A tryptophan on a helix near the C-terminus marks this site on a DUF3783 domain-containing protein from a Thermoplasmatota archaeon. The binder is a nanobody, and both chains are numbered sequentially, without an antibody numbering scheme. None of these binders has been made or assayed, so every structure and binding effect is a prediction.

Target sequence: MNPGILVYGYDKHDADLICESITQTLQKPIFVTSAVDNESETINSLIDQQHQNKFEEKNTKIIMFISIKNEEIQQILKVFPINVKRPIFCGLTKHNISWPFTDLQEHLLEEQSYWEQQKSTN

Starting nanobody: EVQLVESGGGLVQPGGSLRLSCTASGMTFDNYWMGWYRQAPGNQRELAATINSDGIIVYADSVKGRFTISRDKNTVYLQMNSLKPEDTAVYYCHLVVFTATGLIIEYWGQGTQVTVSS

Predicted complex (target, then binder):
Amino acid sequence: MNPGILVYGYDKHDADLICESITQTLQKPIFVTSAVDNESETINSLIDQQHQNKFEEKNTKIIMFISIKNEEIQQILKVFPINVKRPIFCGLTKHNISWPFTDLQEHLLEEQSYWEQQKSTN
Amino acid sequence: EVQLVESGGGLVQPGGSLRLSCTASGMTFDNYWMGWYRQAPGNQRELAATINSDGIIVYADSVKGRFTISRDKNTVYLQMNSLKPEDTAVYYCHLVVFTATGLIIEYWGQGTQVTVSS
Repeated sequence: MNPGILVYGYDKHDADLICESITQTLQKPIFVTSAVDNESETINSLIDQQHQNKFEEKNTKIIMFISIKNEEIQQILKVFPINVKRPIFCGLTKHNISWPFTDLQEHLLEEQSYWEQQKSTN
Repeated sequence: EVQLVESGGGLVQPGGSLRLSCTASGMTFDNYWMGWYRQAPGNQRELAATINSDGIIVYADSVKGRFTISRDKNTVYLQMNSLKPEDTAVYYCHLVVFTATGLIIEYWGQGTQVTVSS
């Protein structure tokens, strides 16, 4: 599987800045897919489909890393564009590849909320 | 509260040794990378060494053969031997956790100063 990203919730300008940063960091081409207007499709289908990507501003922002090594992900996070709102970052897993994007979005938001609550003390 | 607690920095002569430690409170070591980034004055933060939950290790070329990273439960250690003035930096513990749902969570320590000076 070729390295790539799923980008969701950014307008085209910001999506382009993100893709440029990641491409520059990896120094190799990556594919880009977007779930806009295809949110009911599975992650596997979004990776394999040759749909035309749409980029629209949404309240929830998600970037999924696909076939990118974890050490490379660490560098991408370090140099992520400072003027772009930071997304929920995730990776492709054996389990989430079969989920509809709407299910991925729900699980990520719930888990992110859980971790934010764990930062609080009474 | 998830926190990284660093220790072990200090002032040493060139050729000396230091051992850094970092403990992650409340964390499990199921799928993660944990290690050290360093930042010298006027420079960007750069990788020194990192180890994952499977024991795979990555070193920066500048420290290979002199630094050794290891782990024990929720603590990682960086043994720094044959220290050079160029190793002078603030060393930050860094943790990236990859959850079962695919979520990626990043934590940074407060940093510990290492100074190598004659």

Each mutation is in the binder and is made on the running best, initially the starting nanobody.

Q: Gly102 in CDR3 hydrogen-bonds, backbone to backbone, with target Gly91. What does Gly102 to Leu do?

A: The variant scores far below the starting design, and no reliable binding pose emerges. The closely paired backbones probably leave little room for a side chain.

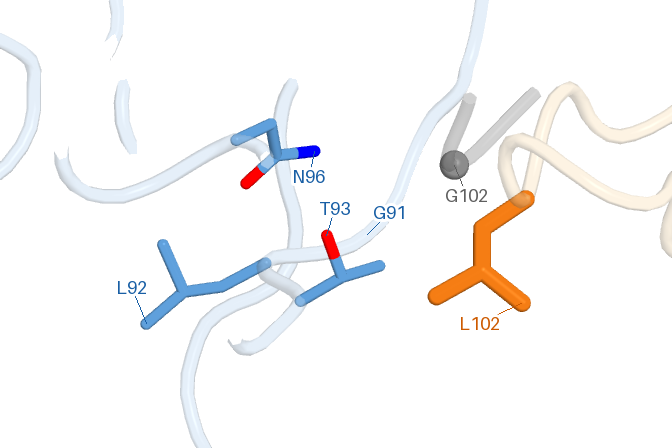
Gly102 to Leu near target Gly91, Thr93 and Asn96, with the old side chain gray, the new one orange and target residues blue. Each close-up shows one of several predicted models, with close polar atoms joined by dashes; a bond that most other predictions lack is treated as absent in the text.

Q: In CDR3, Thr99 and Thr101 both hydrogen-bond to target Glu111, and Thr101 also contacts target Asn96 and Trp99. How does Thr99 to Tyr with Thr101 to Asn fare?

A: The calculation disfavors it. Tyr99 finds no lasting contact, and Asn101 only grazes the target. Losing the threonine bonds to Glu111 is a plausible cause, though neither mutation is tried alone.

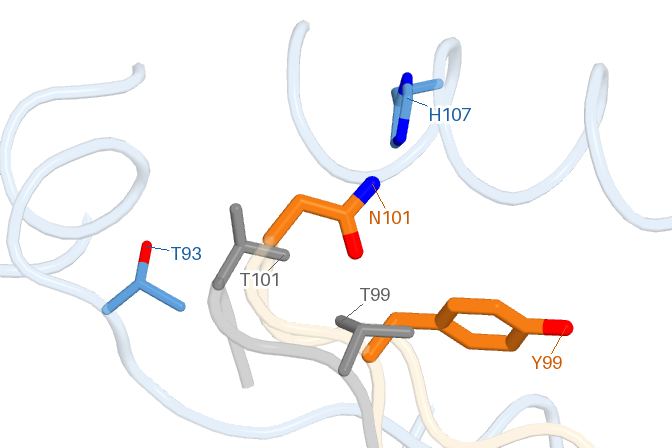
Thr99 to Tyr and Thr101 to Asn near target Thr93 and His107, with the old binder overlaid on the new pose.

Q: Phe98 in CDR3 rests against target Asn70 and Ile73. What follows from Phe98 to His?

A: It scores level with the running best and is not kept. His98 leaves Ile73 but packs against Asn70 and hydrogen-bonds to it, so one flat ring seems able to replace another.

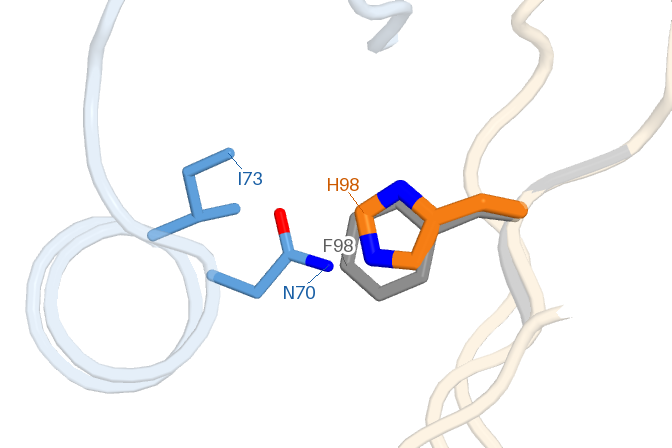
Phe98 to His beside target Asn70 and Ile73.

Q: Thr101 contacts target Asn96, Trp99 and Glu111, while Gly102 pairs with target Gly91. What about Thr101 to Met with Gly102 to Ile?

A: This pair is expected to reduce affinity sharply, and its pose is uncertain. Crowding at 102 could suffice, leaving the methionine's role unknown.

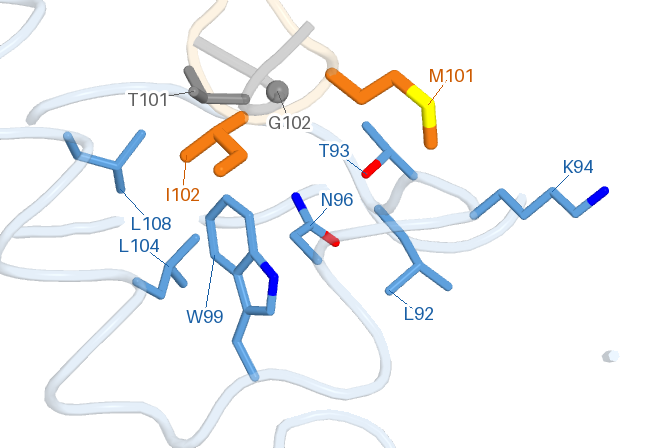
Thr101 to Met and Gly102 to Ile, overlaid on the earlier pose near target Thr93, Asn96 and Trp99.

Q: Trp33 in CDR1 lies against target Asn70 and Gln74, and Ile105 in CDR3 against target Trp115. What comes of Trp33 to Glu with Ile105 to Leu?

A: Predicted affinity hardly moves, so the running best stands. Glu33 hydrogen-bonds to Gln74 and Leu105 still meets Trp115, perhaps making up for the lost Asn70 packing.

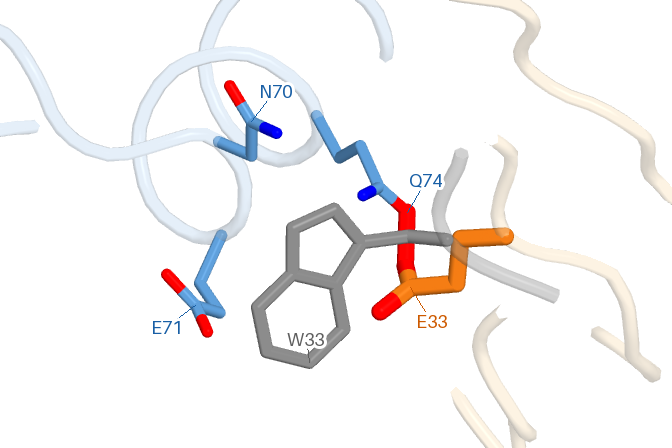
Trp33 to Glu beside target Asn70, Glu71 and Gln74.

Q: Asn31 in CDR1 only brushes target Asn70. What is the effect of Asn31 to Thr?

A: The calculation is indifferent, and Asn31 stays. Threonine makes the same glancing contact, which probably explains the tie.

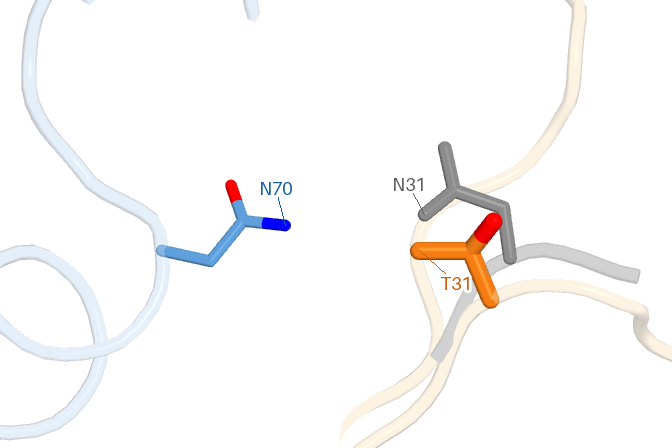
Asn31 to Thr near target Asn70.

Q: With Trp33 still against target Asn70 and Gln74, how does Trp33 to Ile compare?

A: It scores above the starting design and becomes the running best. Ile33 keeps both partners and adds target Glu71. Binder Tyr37 now reaches Gln74, and binder Asn52 hydrogen-bonds to Glu71. The compact side chain may let the nanobody settle closer to this helix.

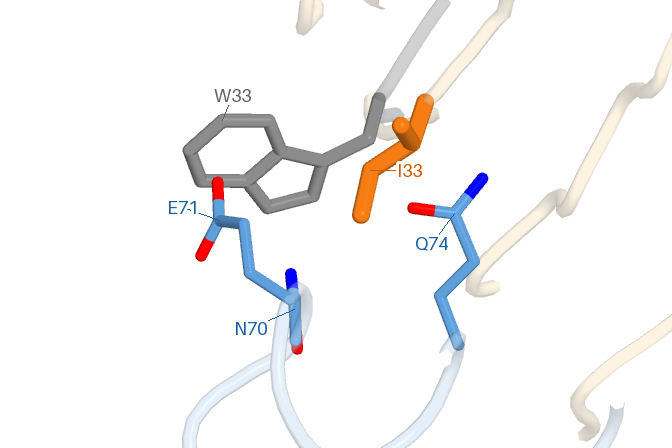
Trp33 to Ile beside target Asn70, Glu71 and Gln74.

Q: Phe98 covers target Asn70 and Ile73. What happens with Phe98 to Arg?

A: The calculation strongly disfavors it. Arg98 hydrogen-bonds to Asn70 and the backbone of target Ile68, but the packing is gone. Since histidine is tolerated, the likely trouble is a long, charged chain where a ring fits.

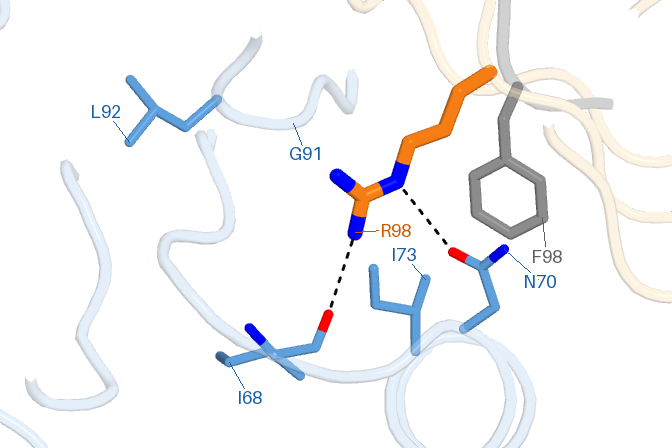
Phe98 to Arg among target Ile68, Asn70 and Ile73.

Q: Asn52 in CDR2 hydrogen-bonds to target Glu71, and Val96 in CDR3 touches target Leu77. Where does Asn52 to Ser with Val96 to Leu land?

A: The pair is expected to enhance affinity, and both mutations are carried forward. Ser52 largely lets go of Glu71, which binder Ile56 now contacts. Leu96 spans Leu77 and target Gln74, while binder Tyr37 gains a hydrogen bond to Gln74. Fuller packing on the helix may be responsible, but neither mutation is isolated.

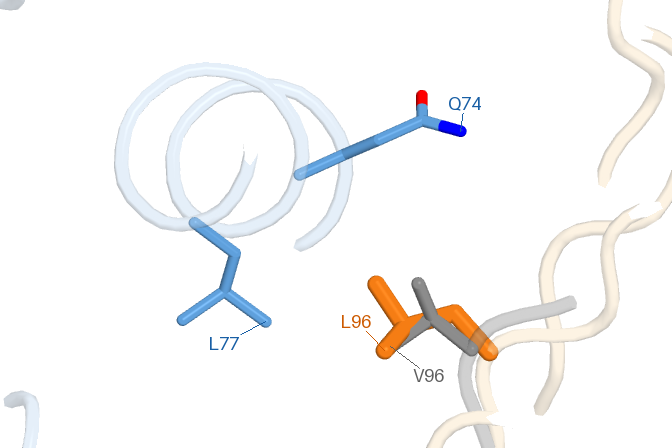
Val96 to Leu beside target Gln74 and Leu77.

Q: Leu96 sits on target Gln74 and Leu77, and Leu103 in CDR3 on target Leu108, Glu111 and Gln112. How does Leu96 to Ala with Leu103 to Ile do?

A: It scores far below the running best. Ile103 keeps those partners and adds target Ile88, whereas Ala96 loses steady contact. A gap at 96 is the likelier cause, though the isoleucine may contribute.

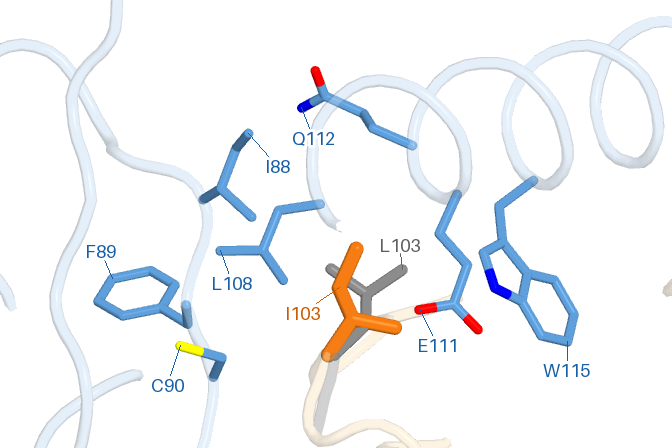
Leu103 to Ile among target Ile88, Leu108, Glu111 and Gln112.

Q: Phe98 contacts target Asn70 and Ile73, and Leu103 contacts target Leu108, Glu111 and Gln112. What of Phe98 to Leu with Leu103 to Glu?

A: A large reduction in affinity is predicted. Leu98 slips away from both partners, and Glu103 brings a negative charge close to Glu111. Lost packing, repulsion or both could be to blame.

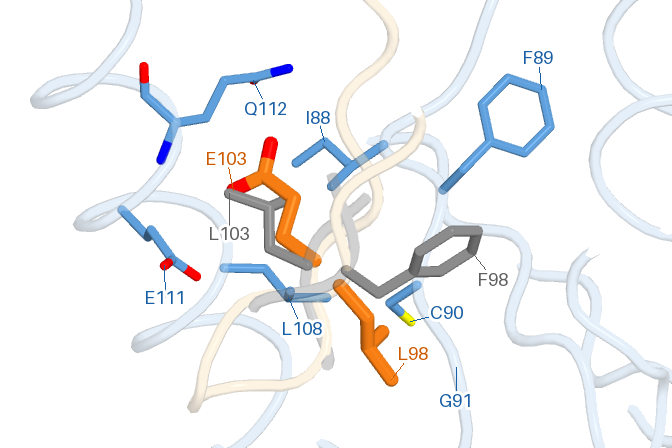
Phe98 to Leu and Leu103 to Glu near target Ile88, Gly91, Leu108 and Glu111.

Q: Ile33 meets target Asn70, Glu71 and Gln74, while Leu103 lies on target Leu108, Glu111 and Gln112. What results from Ile33 to Gln with Leu103 to Lys?

A: This variant scores below the running best. Gln33 retains only Asn70, now with a hydrogen bond. Lys103 packs against target Ile88 alone and forms no salt bridge with Glu111. Reduced packing at either position may explain the drop.

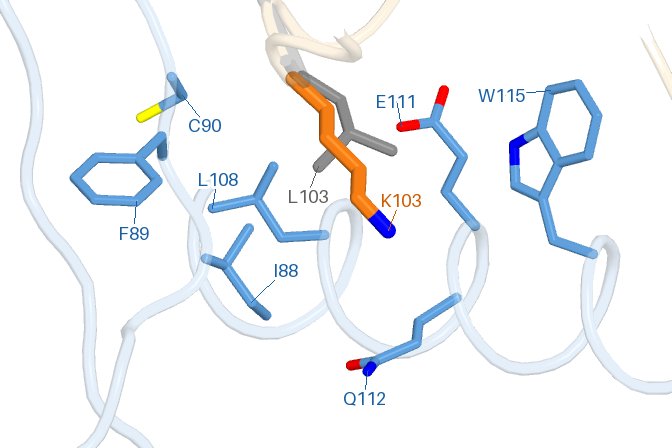
Leu103 to Lys near target Ile88, Leu108, Glu111 and Gln112.

Q: Gly102 pairs with the backbone of target Gly91. How is Gly102 to Asn judged?

A: It is heavily disfavored by the calculation. The backbone bond survives and Asn102 packs against Gly91 and target Thr93, but neighboring Thr101 loses its hold on target Asn96 and Trp99. Even a modest polar side chain appears to displace the loop.

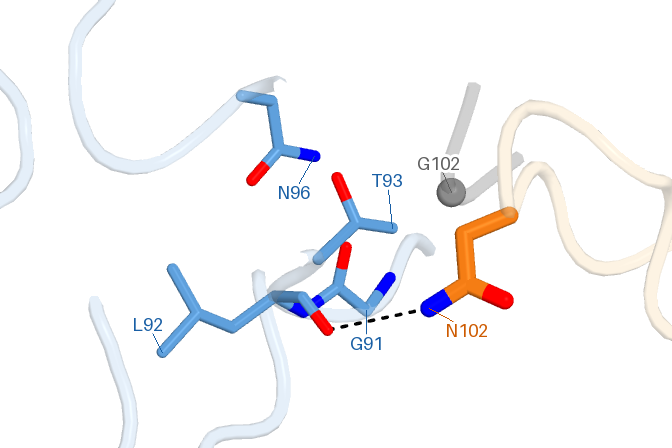
Gly102 to Asn near target Gly91, Thr93 and Asn96.

Q: In CDR3, Ile105 touches target Trp115, and Tyr107 touches target Lys119. What does Ile105 to His with Tyr107 to Trp bring?

A: The calculation favors it, making it the running best. His105 hydrogen-bonds to target Gln112 and Lys119 and packs against target Trp115, Glu116 and Lys119. Trp107 covers both Trp115 and Lys119. The rings plausibly suit this aromatic and polar helix face, though their separate contributions are unknown.

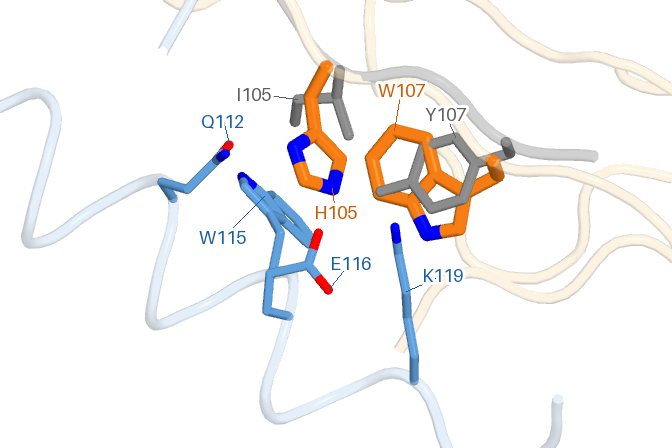
Ile105 to His and Tyr107 to Trp beside target Gln112, Trp115, Glu116 and Lys119.

Q: Ile33 contacts target Asn70, Glu71 and Gln74, and Trp107 contacts target Trp115 and Lys119. What follows Ile33 to Trp with Trp107 to Tyr?

A: Restoring these starting residues is expected to reduce affinity greatly. Tyr107 keeps both partners, but Trp33 holds only Glu71. That agrees with the earlier preference for isoleucine, without excluding a cost at 107.

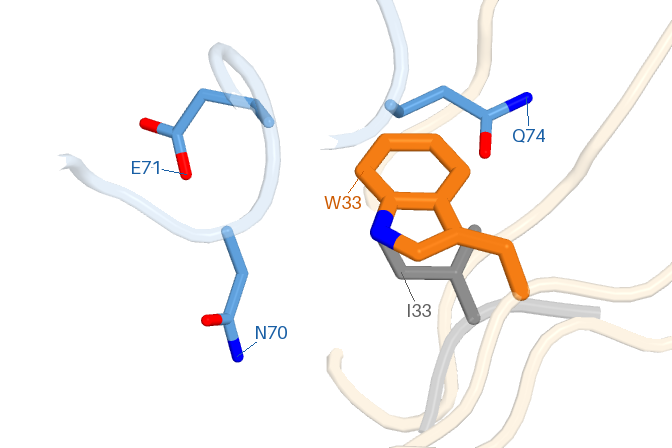
Ile33 to Trp beside target Asn70, Glu71 and Gln74.

Q: In CDR3, Ala100 skims target Thr93 and His95. Ile104 packs against target Phe65, Ile73, Phe89 and Cys90 and pairs with the Phe89 backbone. How does Ala100 to Val with Ile104 to Val compare?

A: The result is roughly a tie, and neither is adopted. Val100 remains peripheral. Val104 loses Phe65 and Ile73 but keeps the backbone bond and its packing on Phe89 and Cys90, which may be enough.

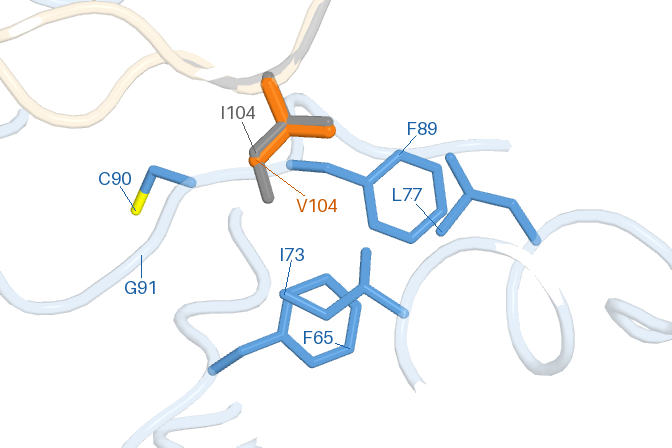
Ile104 to Val among target Phe65, Ile73, Phe89 and Cys90.

Q: Val58 in CDR2 lightly touches target Glu71, and Phe98 rests on target Asn70 and Ile73. What is predicted for Val58 to Ile with Phe98 to Val?

A: The variant scores far below the running best. Ile58 packs against Glu71, but Val98 hardly reaches Asn70 and loses Ile73. The missing ring is the probable cause, consistent with the other mutations at 98.

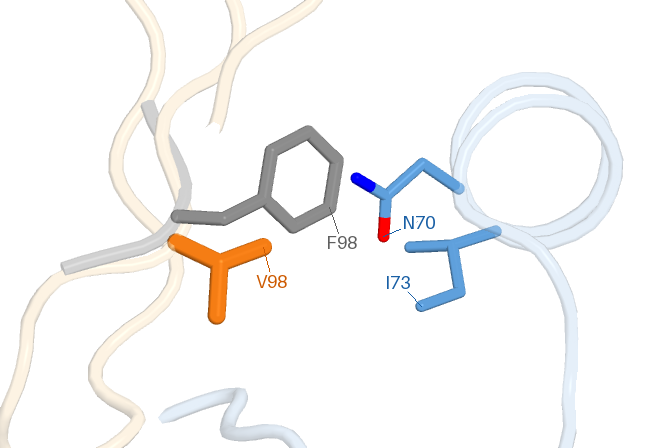
Phe98 to Val beside target Asn70 and Ile73.

The best design overall carries Trp33 to Ile, Asn52 to Ser, Val96 to Leu, Ile105 to His and Tyr107 to Trp. It scores far above the starting nanobody, and its interface is predicted with confidence.

Final sequence: EVQLVESGGGLVQPGGSLRLSCTASGMTFDNYIMGWYRQAPGNQRELAATISSDGIIVYADSVKGRFTISRDKNTVYLQMNSLKPEDTAVYYCHLLVFTATGLIHEWWGQGTQVTVSS

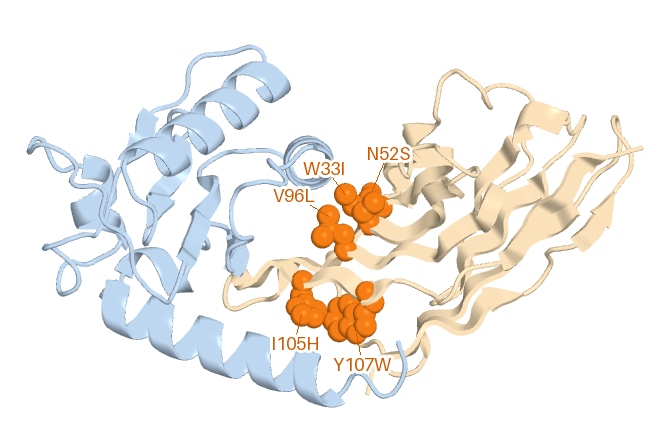
The final complex, with the target pale blue, the binder pale orange and side chains that differ from the start as orange spheres.

The predictions favor a CDR3 whose backbone pairs with target Phe89 and Gly91, using a branched hydrophobic residue at binder position 104 and glycine at 102. Nearby, they favor keeping binder Thr99 and Thr101 bonded to target Glu111, and Leu103 against target Leu108.

Along the target helix from Asn70 to Leu77, the preferred binder residues are isoleucine at 33, leucine at 96 (tried with Ser52) and a flat ring, phenylalanine or histidine, at 98. Around target Trp115 and Lys119, binder His105 and Trp107 are favored as a pair.

The clearest things to avoid in the binder are a side chain at 102 and arginine at 98. On the evidence of paired mutations, the predictions also count against aliphatic residues at 98, alanine at 96 and either charge at 103.